User: A tyrosine on one strand marks the site where this antibody Fv meets its target, an archaeal cupin domain-containing protein.

Target: MKIINMRDLKEVSSSGERGQVIIIDCINEKDIVLGVREIGPNSMAPKRPHHHPLRQAMFVIEGTGFVTNGIERYRFKPGDFIVIDTNEEHYFESEGERVKMIEVRFP

Starting design: VH: QVQLQQSGAELARPGASVKLSCKATGYTFTSHWMQWVKQRPGQGMEWIGAIDPDNGFARYTQKFKGKATLTADKSSSTAFMQLRSLASEDSAVYYCARYKFIGEKSQLDYWGQGTTLTVSS VL: QAVVTQESALTTSPGETVTLTCRSSTGAVTDLHQPNWVQEKPDHLFTGLIGGTSIRVPGVPARFSGSLIGDKAALTITGAQTEDEAIYFCALVINGQLVFGGGTKLTVL

A model of the two together, with the target as the first chain:
């Protein structure tokens, strides 16, 4: 049994025209990902690549925004679960506030 | 004055490939998805797929996976569709259409003039 | 596969109100289907009219309106004009895919 604070985990960040995205993984293995995804204001975050096709669920901790696949666009808010099928490509879009989500990927 | 200008008519042989273009003017090319649609007489309109011109990510209907490839060139504000392994059923008019989101709602607001593809033996 | 069904043809007269409908084989049409209406004039001239059920594309005349009526999406032309003679397609989002109806040919006599 182990307790890990996200402050002690490695941050991976990117910046650019699409804004800032921060990824903090507690677990990143073949069949499981557990981590935090942070999206800066007015920013866009695509699906992260992974070596194996996995289902994905996000839980929104902070902020509002949209998730889209180029045909559908749904608003999300704190407390929402966003469930995404194995090969479903998607983008997360933030609004004027930072978005923080838990990311789980699983078979 | 949003305008989508498509490439001219194509005549192709069975088994060949063709690359159709759609040049966007009057708006920021990377700000909206682009849809591609096939129209044949008597068969109506079929959605082929969509591309995000900002990053080149594309989606396809199952029917067009392996048949169509969507790309975008930011520097020329042009979307492309390549069709491979052409057959007679690929003879159609092909359209690009801008797809705008307004919150959770969407509009197919501006259309290209269409490109006629004829596949003849 | 989902099928989107429209009237094949309708006839109206200048000044009349006409309503075109758009039905899904999967059930009632709702706002989640993102009903879109597109006009085709000769020769292959496509113009977006309505998206998101009722939101007009900028520049589209106010006589065009979109709504949900019963289980269907609807395009209403209030005070039809001779220039409205065209083919009208609806498109619905069904299961993450864009599905077009067969089109309605509107004749204005």

How should I read the changes?

Advisor: The structures are models, so every effect on binding is a prediction, not a measurement. Numbering runs sequentially along each chain. Binder residues are marked heavy or light; the rest, including that tyrosine, Tyr91, are the target's. Each trial is compared with the baseline, the best design so far.

User: What happens with heavy Gln35 to Tyr plus heavy Phe101 to Arg?

Advisor: The glutamine, in CDR-H1, hydrogen-bonds to the Gly70 backbone; the phenylalanine, in CDR-H3, lies along Gly70 through Arg73. The modelled interface deteriorates sharply, leaving no reliable pose. Either a lost hydrogen bond or a positive charge near Arg73 could be responsible.

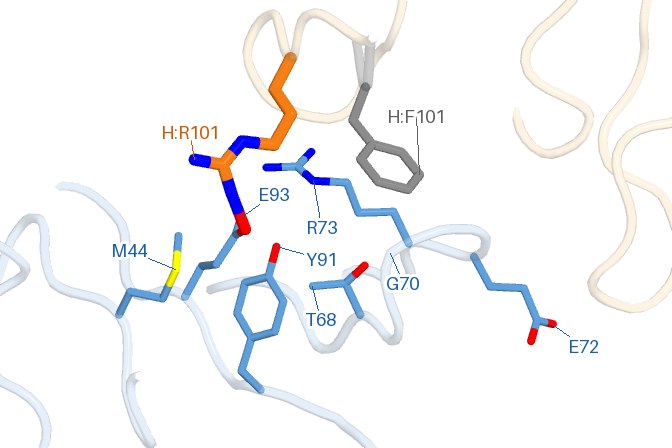
Heavy Phe101 to Arg near Gly70, Glu72 and Arg73, with the old side chain gray, the new orange and target residues blue. These views use one predicted model apiece and draw its polar contacts as dashes; some don't hold up in repeat predictions, and the text doesn't count them.

User: And heavy Tyr99 to Ser with light Gly96 to Leu?

Advisor: The tyrosine covers Gly70 and Ile71 and hydrogen-bonds to the latter's backbone; the glycine, in CDR-L3, grazes Ile71 and Glu72. This variant is expected to be a far weaker binder. Its placement is uncertain; serine may leave a hollow, or leucine may crowd the loop.

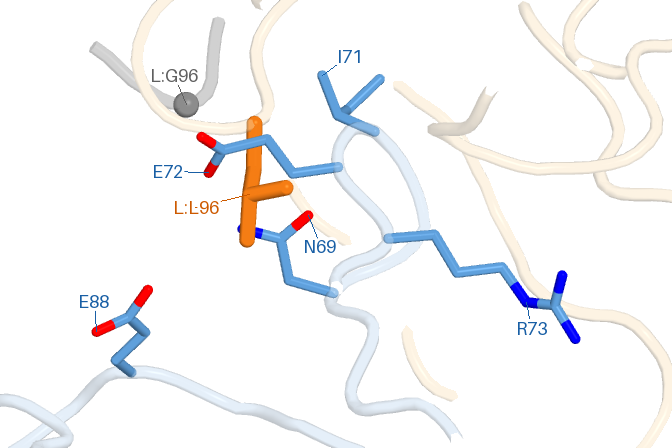
Light Gly96 to Leu, overlaid on the earlier pose, near Ile71 and Glu72.

User: What about heavy Phe57 to Tyr with heavy Glu104 to Asp?

Advisor: The phenylalanine, in CDR-H2, rests against Glu89 and Tyr91. The glutamate spans Phe66 and Arg73 through Arg75, hydrogen-bonding to the Arg75 backbone. The pair is predicted to be harmful. Tyrosine trades Glu89 for Lys47, aspartate only brushes Phe66 and Arg73, and heavy Gln35 loses its hydrogen bond. Aspartate may be too short, though neither change is isolated.

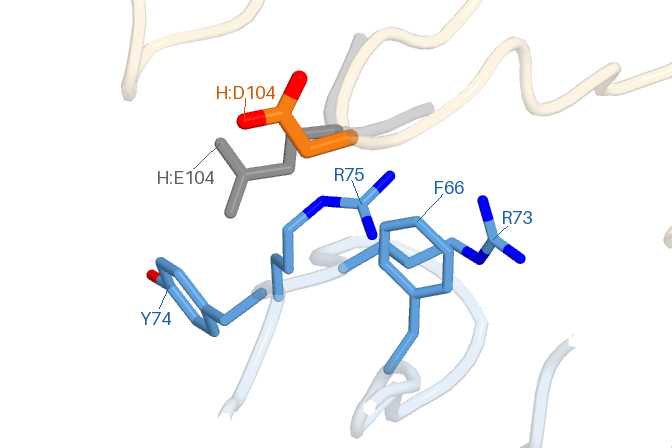
Heavy Glu104 to Asp beside Phe66, Arg73, Tyr74 and Arg75.

User: How about light Val93 to Asp with light Leu98 to Tyr?

Advisor: Valine contacts Ile71 and Glu72, while leucine just reaches Ile71. Much weaker binding is expected, and no dependable pose emerges. Aspartate would put negative charge beside greasy Ile71 and acidic Glu72, though tyrosine's bulk could also matter.

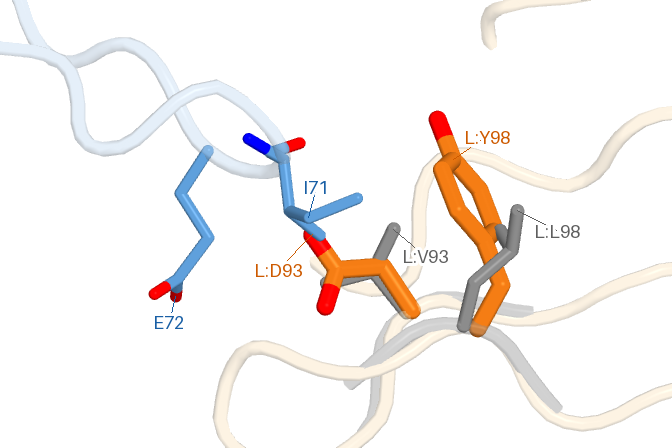
Light Val93 to Asp and light Leu98 to Tyr, overlaid on the earlier pose, beside Ile71 and Glu72.

User: Suppose heavy Asn55 to Asp accompanies heavy Phe101 to Lys?

Advisor: Asparagine touches and hydrogen-bonds to Tyr91; phenylalanine lines the Gly70 loop. Together the changes are predicted to be very harmful, with no trustworthy arrangement found. Both put charge where neutral groups meet the target, and either may be costly.

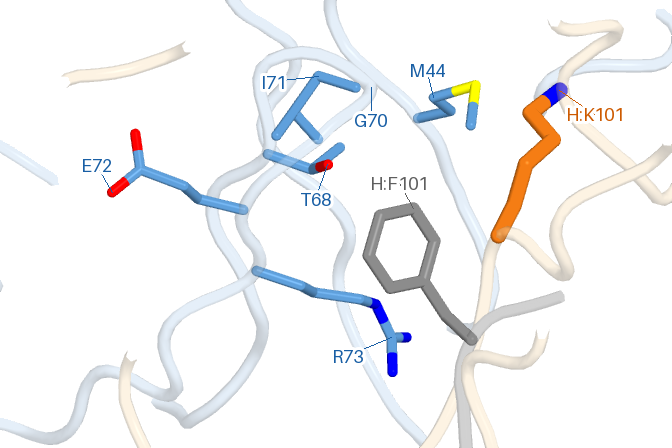
Heavy Phe101 to Lys, overlaid on the earlier pose, near Ile71, Glu72 and Arg73.

User: What does heavy Trp33 to Val do?

Advisor: This CDR-H1 tryptophan presses against Asn69, Gly70 and Tyr91. The modelled interface improves, and the variant becomes the baseline. Valine only skims Gly70 and Tyr91. Heavy Asn55 leaves Tyr91 and joins heavy Asp54 against Met44. That aspartate escapes the like charge of Glu17, although heavy Asp52 approaches Glu93. Removing bulk perhaps lets CDR-H2 settle differently.

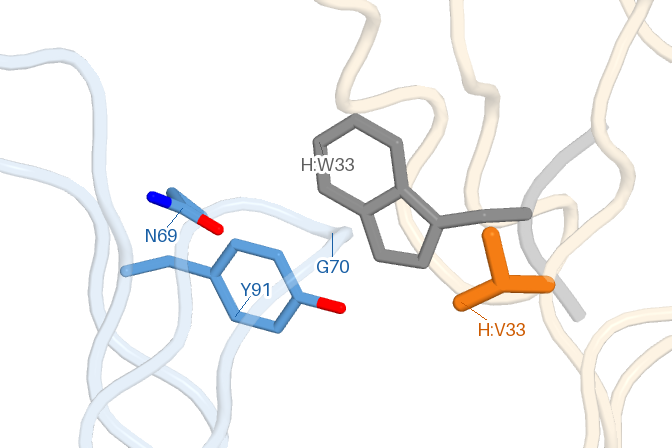
Heavy Trp33 to Val beside Asn69, Gly70 and Tyr91.

User: And heavy Phe101 to Leu alone?

Advisor: The ring runs alongside Gly70 through Arg73. Predicted binding becomes far weaker, without a credible pose. Since leucine is also hydrophobic, the ring's broad, flat shape probably matters.

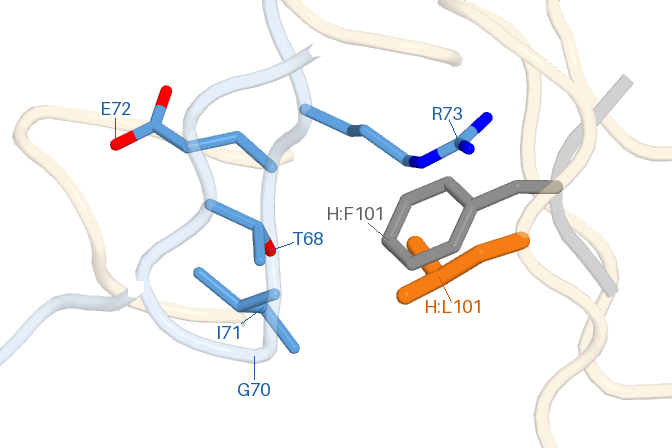
Heavy Phe101 to Leu near Gly70, Ile71, Glu72 and Arg73.

User: What about heavy Gly103 to Leu?

Advisor: This CDR-H3 glycine hydrogen-bonds to Arg73 through its backbone. The modelled interface deteriorates greatly. Leucine keeps that bond and reaches Phe66, and heavy Arg59 gains a bond to Asn69. However, heavy Gln35 loses Gly70 and light Leu98 loses Ile71, suggesting that the added bulk shifts the binder.

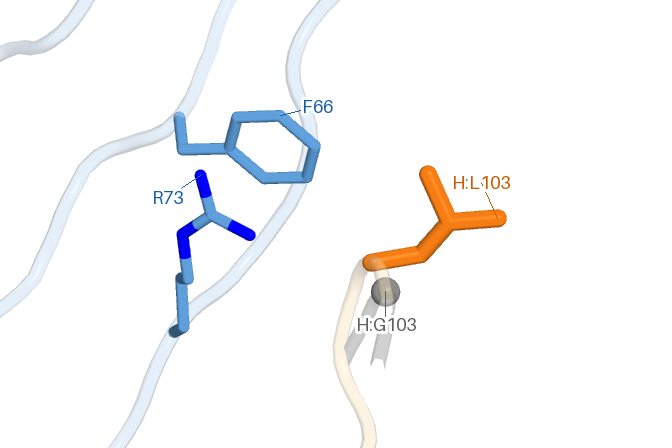
Heavy Gly103 to Leu beside Phe66 and Arg73.

User: How does heavy Phe57 to Asn fare with heavy Arg59 to His?

Advisor: Phenylalanine now covers Asn69 and Glu89 through Tyr91. Arginine touches Asn69 and Glu89, hydrogen-bonding to the Asn69 backbone. The result is expected to be a weaker binder. Asparagine merely grazes His90 and Tyr91, histidine meets Ile71 instead, and heavy Gln35's bond disappears. These smaller residues probably cover the patch less well.

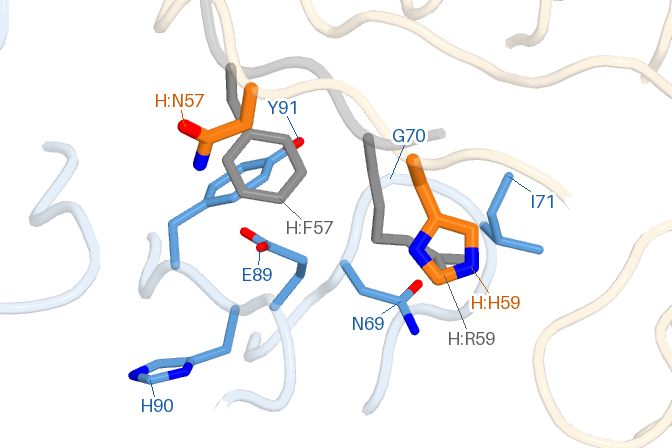
Heavy Phe57 to Asn and heavy Arg59 to His near Asn69, Ile71, Glu89, His90 and Tyr91.

User: And between them, heavy Ala58 to Thr?

Advisor: Alanine has only a glancing contact with Glu89. The change is predicted to be harmless but no help, so the baseline stays. Threonine makes no lasting target contact, suggesting a peripheral position.

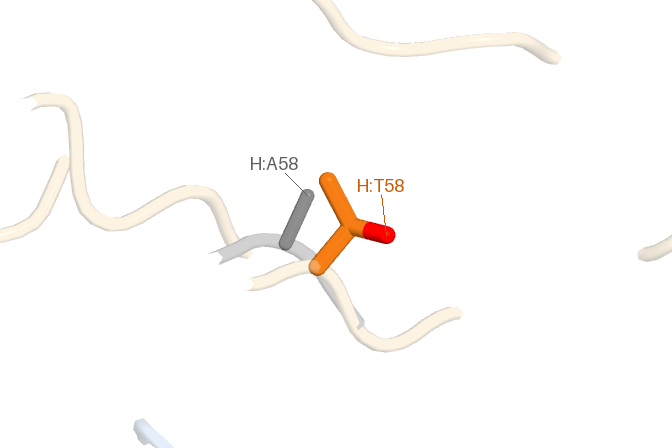
Heavy Ala58 to Thr, with no target residue near enough to draw.

User: What follows from heavy Glu104 to Met?

Advisor: Glutamate lies along Arg73 through Arg75, hydrogen-bonded to the Arg75 backbone. The variant is expected to be a much weaker binder, and its pose is unresolved. Methionine has length but no carboxylate; with the earlier aspartate, this suggests a need for both reach and polar chemistry.

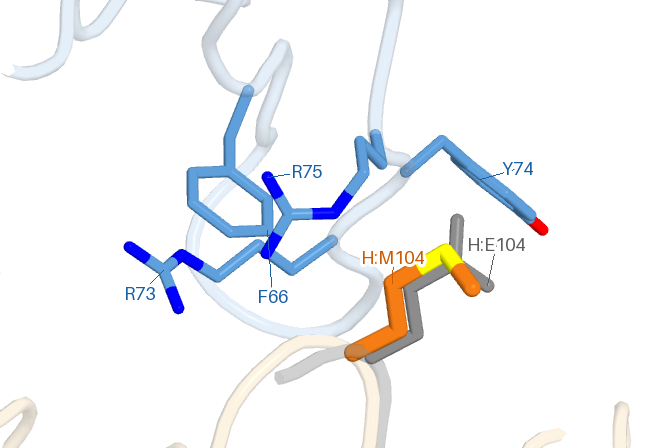
Heavy Glu104 to Met near Phe66, Arg73, Tyr74 and Arg75.

User: What about light Leu98 to Ile?

Advisor: Leucine now sits against Ile71. The modelled interface deteriorates. Isoleucine retains that contact, but heavy Gln35's bond to Gly70 goes. Different branching might nudge the neighbouring chain, though the contacts leave the cause unclear.

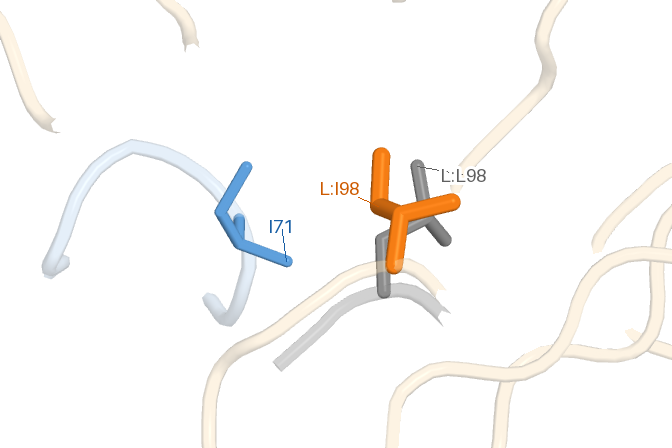
Light Leu98 to Ile beside Ile71.

User: And heavy Asp52 to Met with heavy Asp54 to Gly?

Advisor: In CDR-H2, the first aspartate hydrogen-bonds to Tyr91 but sits near Glu93; the second touches Met44 and forms a salt bridge with Arg18. The pair is predicted to be helpful and joins heavy Val33 in the baseline. Methionine nestles against Met44 and Tyr91, glycine scarcely meets Arg18, and framework heavy Lys74 reaches Glu17. Hydrophobic contact and less repulsion may outweigh the lost bonds, but the credit cannot be divided.

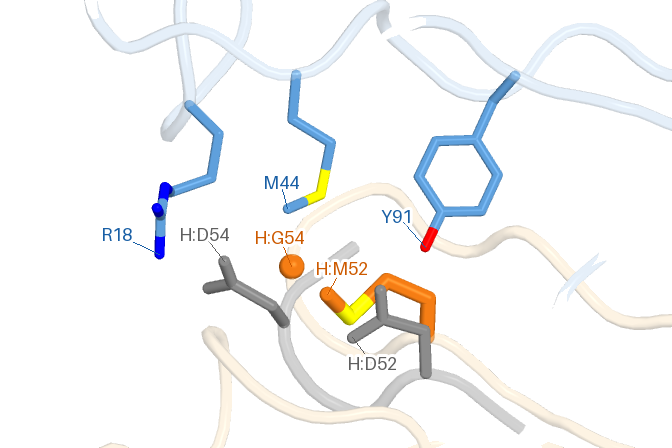
Heavy Asp52 to Met and heavy Asp54 to Gly near Arg18, Met44 and Tyr91.

User: What of heavy Met52 to Lys with heavy Gly54 to Glu?

Advisor: Methionine contacts Met44 and Tyr91, while glycine brushes Arg18. Weaker binding is expected. Lysine keeps both contacts and glutamate restores the Arg18 salt bridge, yet heavy Lys74 loses Glu17 and light Leu98 loses Ile71. This patch seems to prefer the uncharged pair.

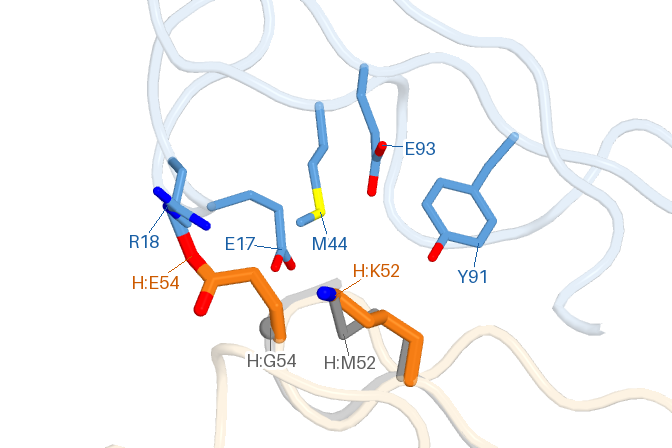
Heavy Met52 to Lys and heavy Gly54 to Glu near Glu17, Arg18, Met44 and Tyr91.

User: And heavy Phe101 to Glu?

Advisor: The ring rests along Ile71, Glu72 and Arg73. Replacing it is predicted to be severely harmful, and no convincing pose remains. Glutamate might repel Glu72, but losing the aromatic surface is what all the replacements here share.

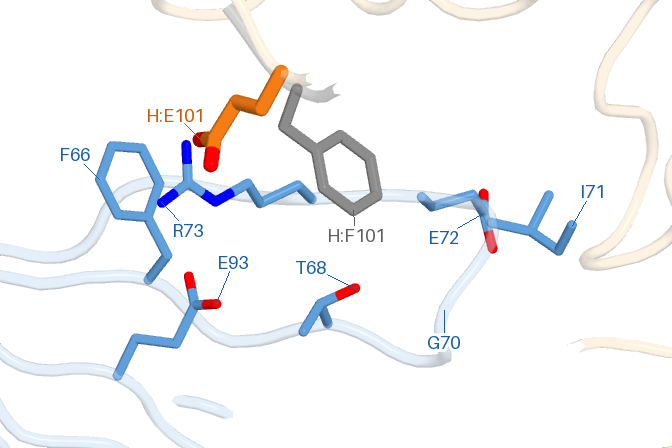
Heavy Phe101 to Glu, overlaid on the earlier pose, near Ile71, Glu72 and Arg73.

User: Which design comes out best, and what does this target want?

Advisor: The best carries heavy Trp33 to Val, heavy Asp52 to Met and heavy Asp54 to Gly. Its interface is confidently modelled, and it is expected to be a far stronger binder than the start.

Final design: VH: QVQLQQSGAELARPGASVKLSCKATGYTFTSHVMQWVKQRPGQGMEWIGAIMPGNGFARYTQKFKGKATLTADKSSSTAFMQLRSLASEDSAVYYCARYKFIGEKSQLDYWGQGTTLTVSS VL: QAVVTQESALTTSPGETVTLTCRSSTGAVTDLHQPNWVQEKPDHLFTGLIGGTSIRVPGVPARFSGSLIGDKAALTITGAQTEDEAIYFCALVINGQLVFGGGTKLTVL

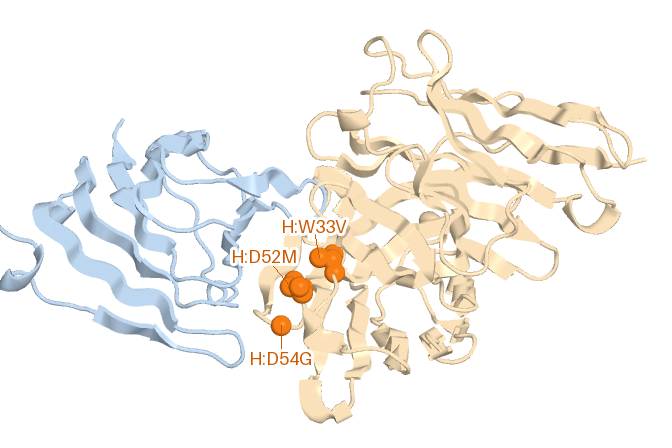
The final complex, target pale blue and binder pale orange, with changed side chains as orange spheres.

The predictions favor a close fit around Asn69 through Arg75: aromatic heavy Phe101, tiny heavy Gly103 and long, acidic heavy Glu104, with heavy Gln35, Arg59 and Tyr99 hydrogen-bonding to the target's backbone. Ile71 suits nonpolar neighbours such as light Val93 and Leu98.

Around Met44 and Tyr91, they favor small heavy Val33, aromatic heavy Phe57, and heavy Met52 paired with heavy Gly54. They argue against charging that pair, replacing the heavy Phe101 ring, or adding contacts at the expense of heavy Gln35's bond to Gly70.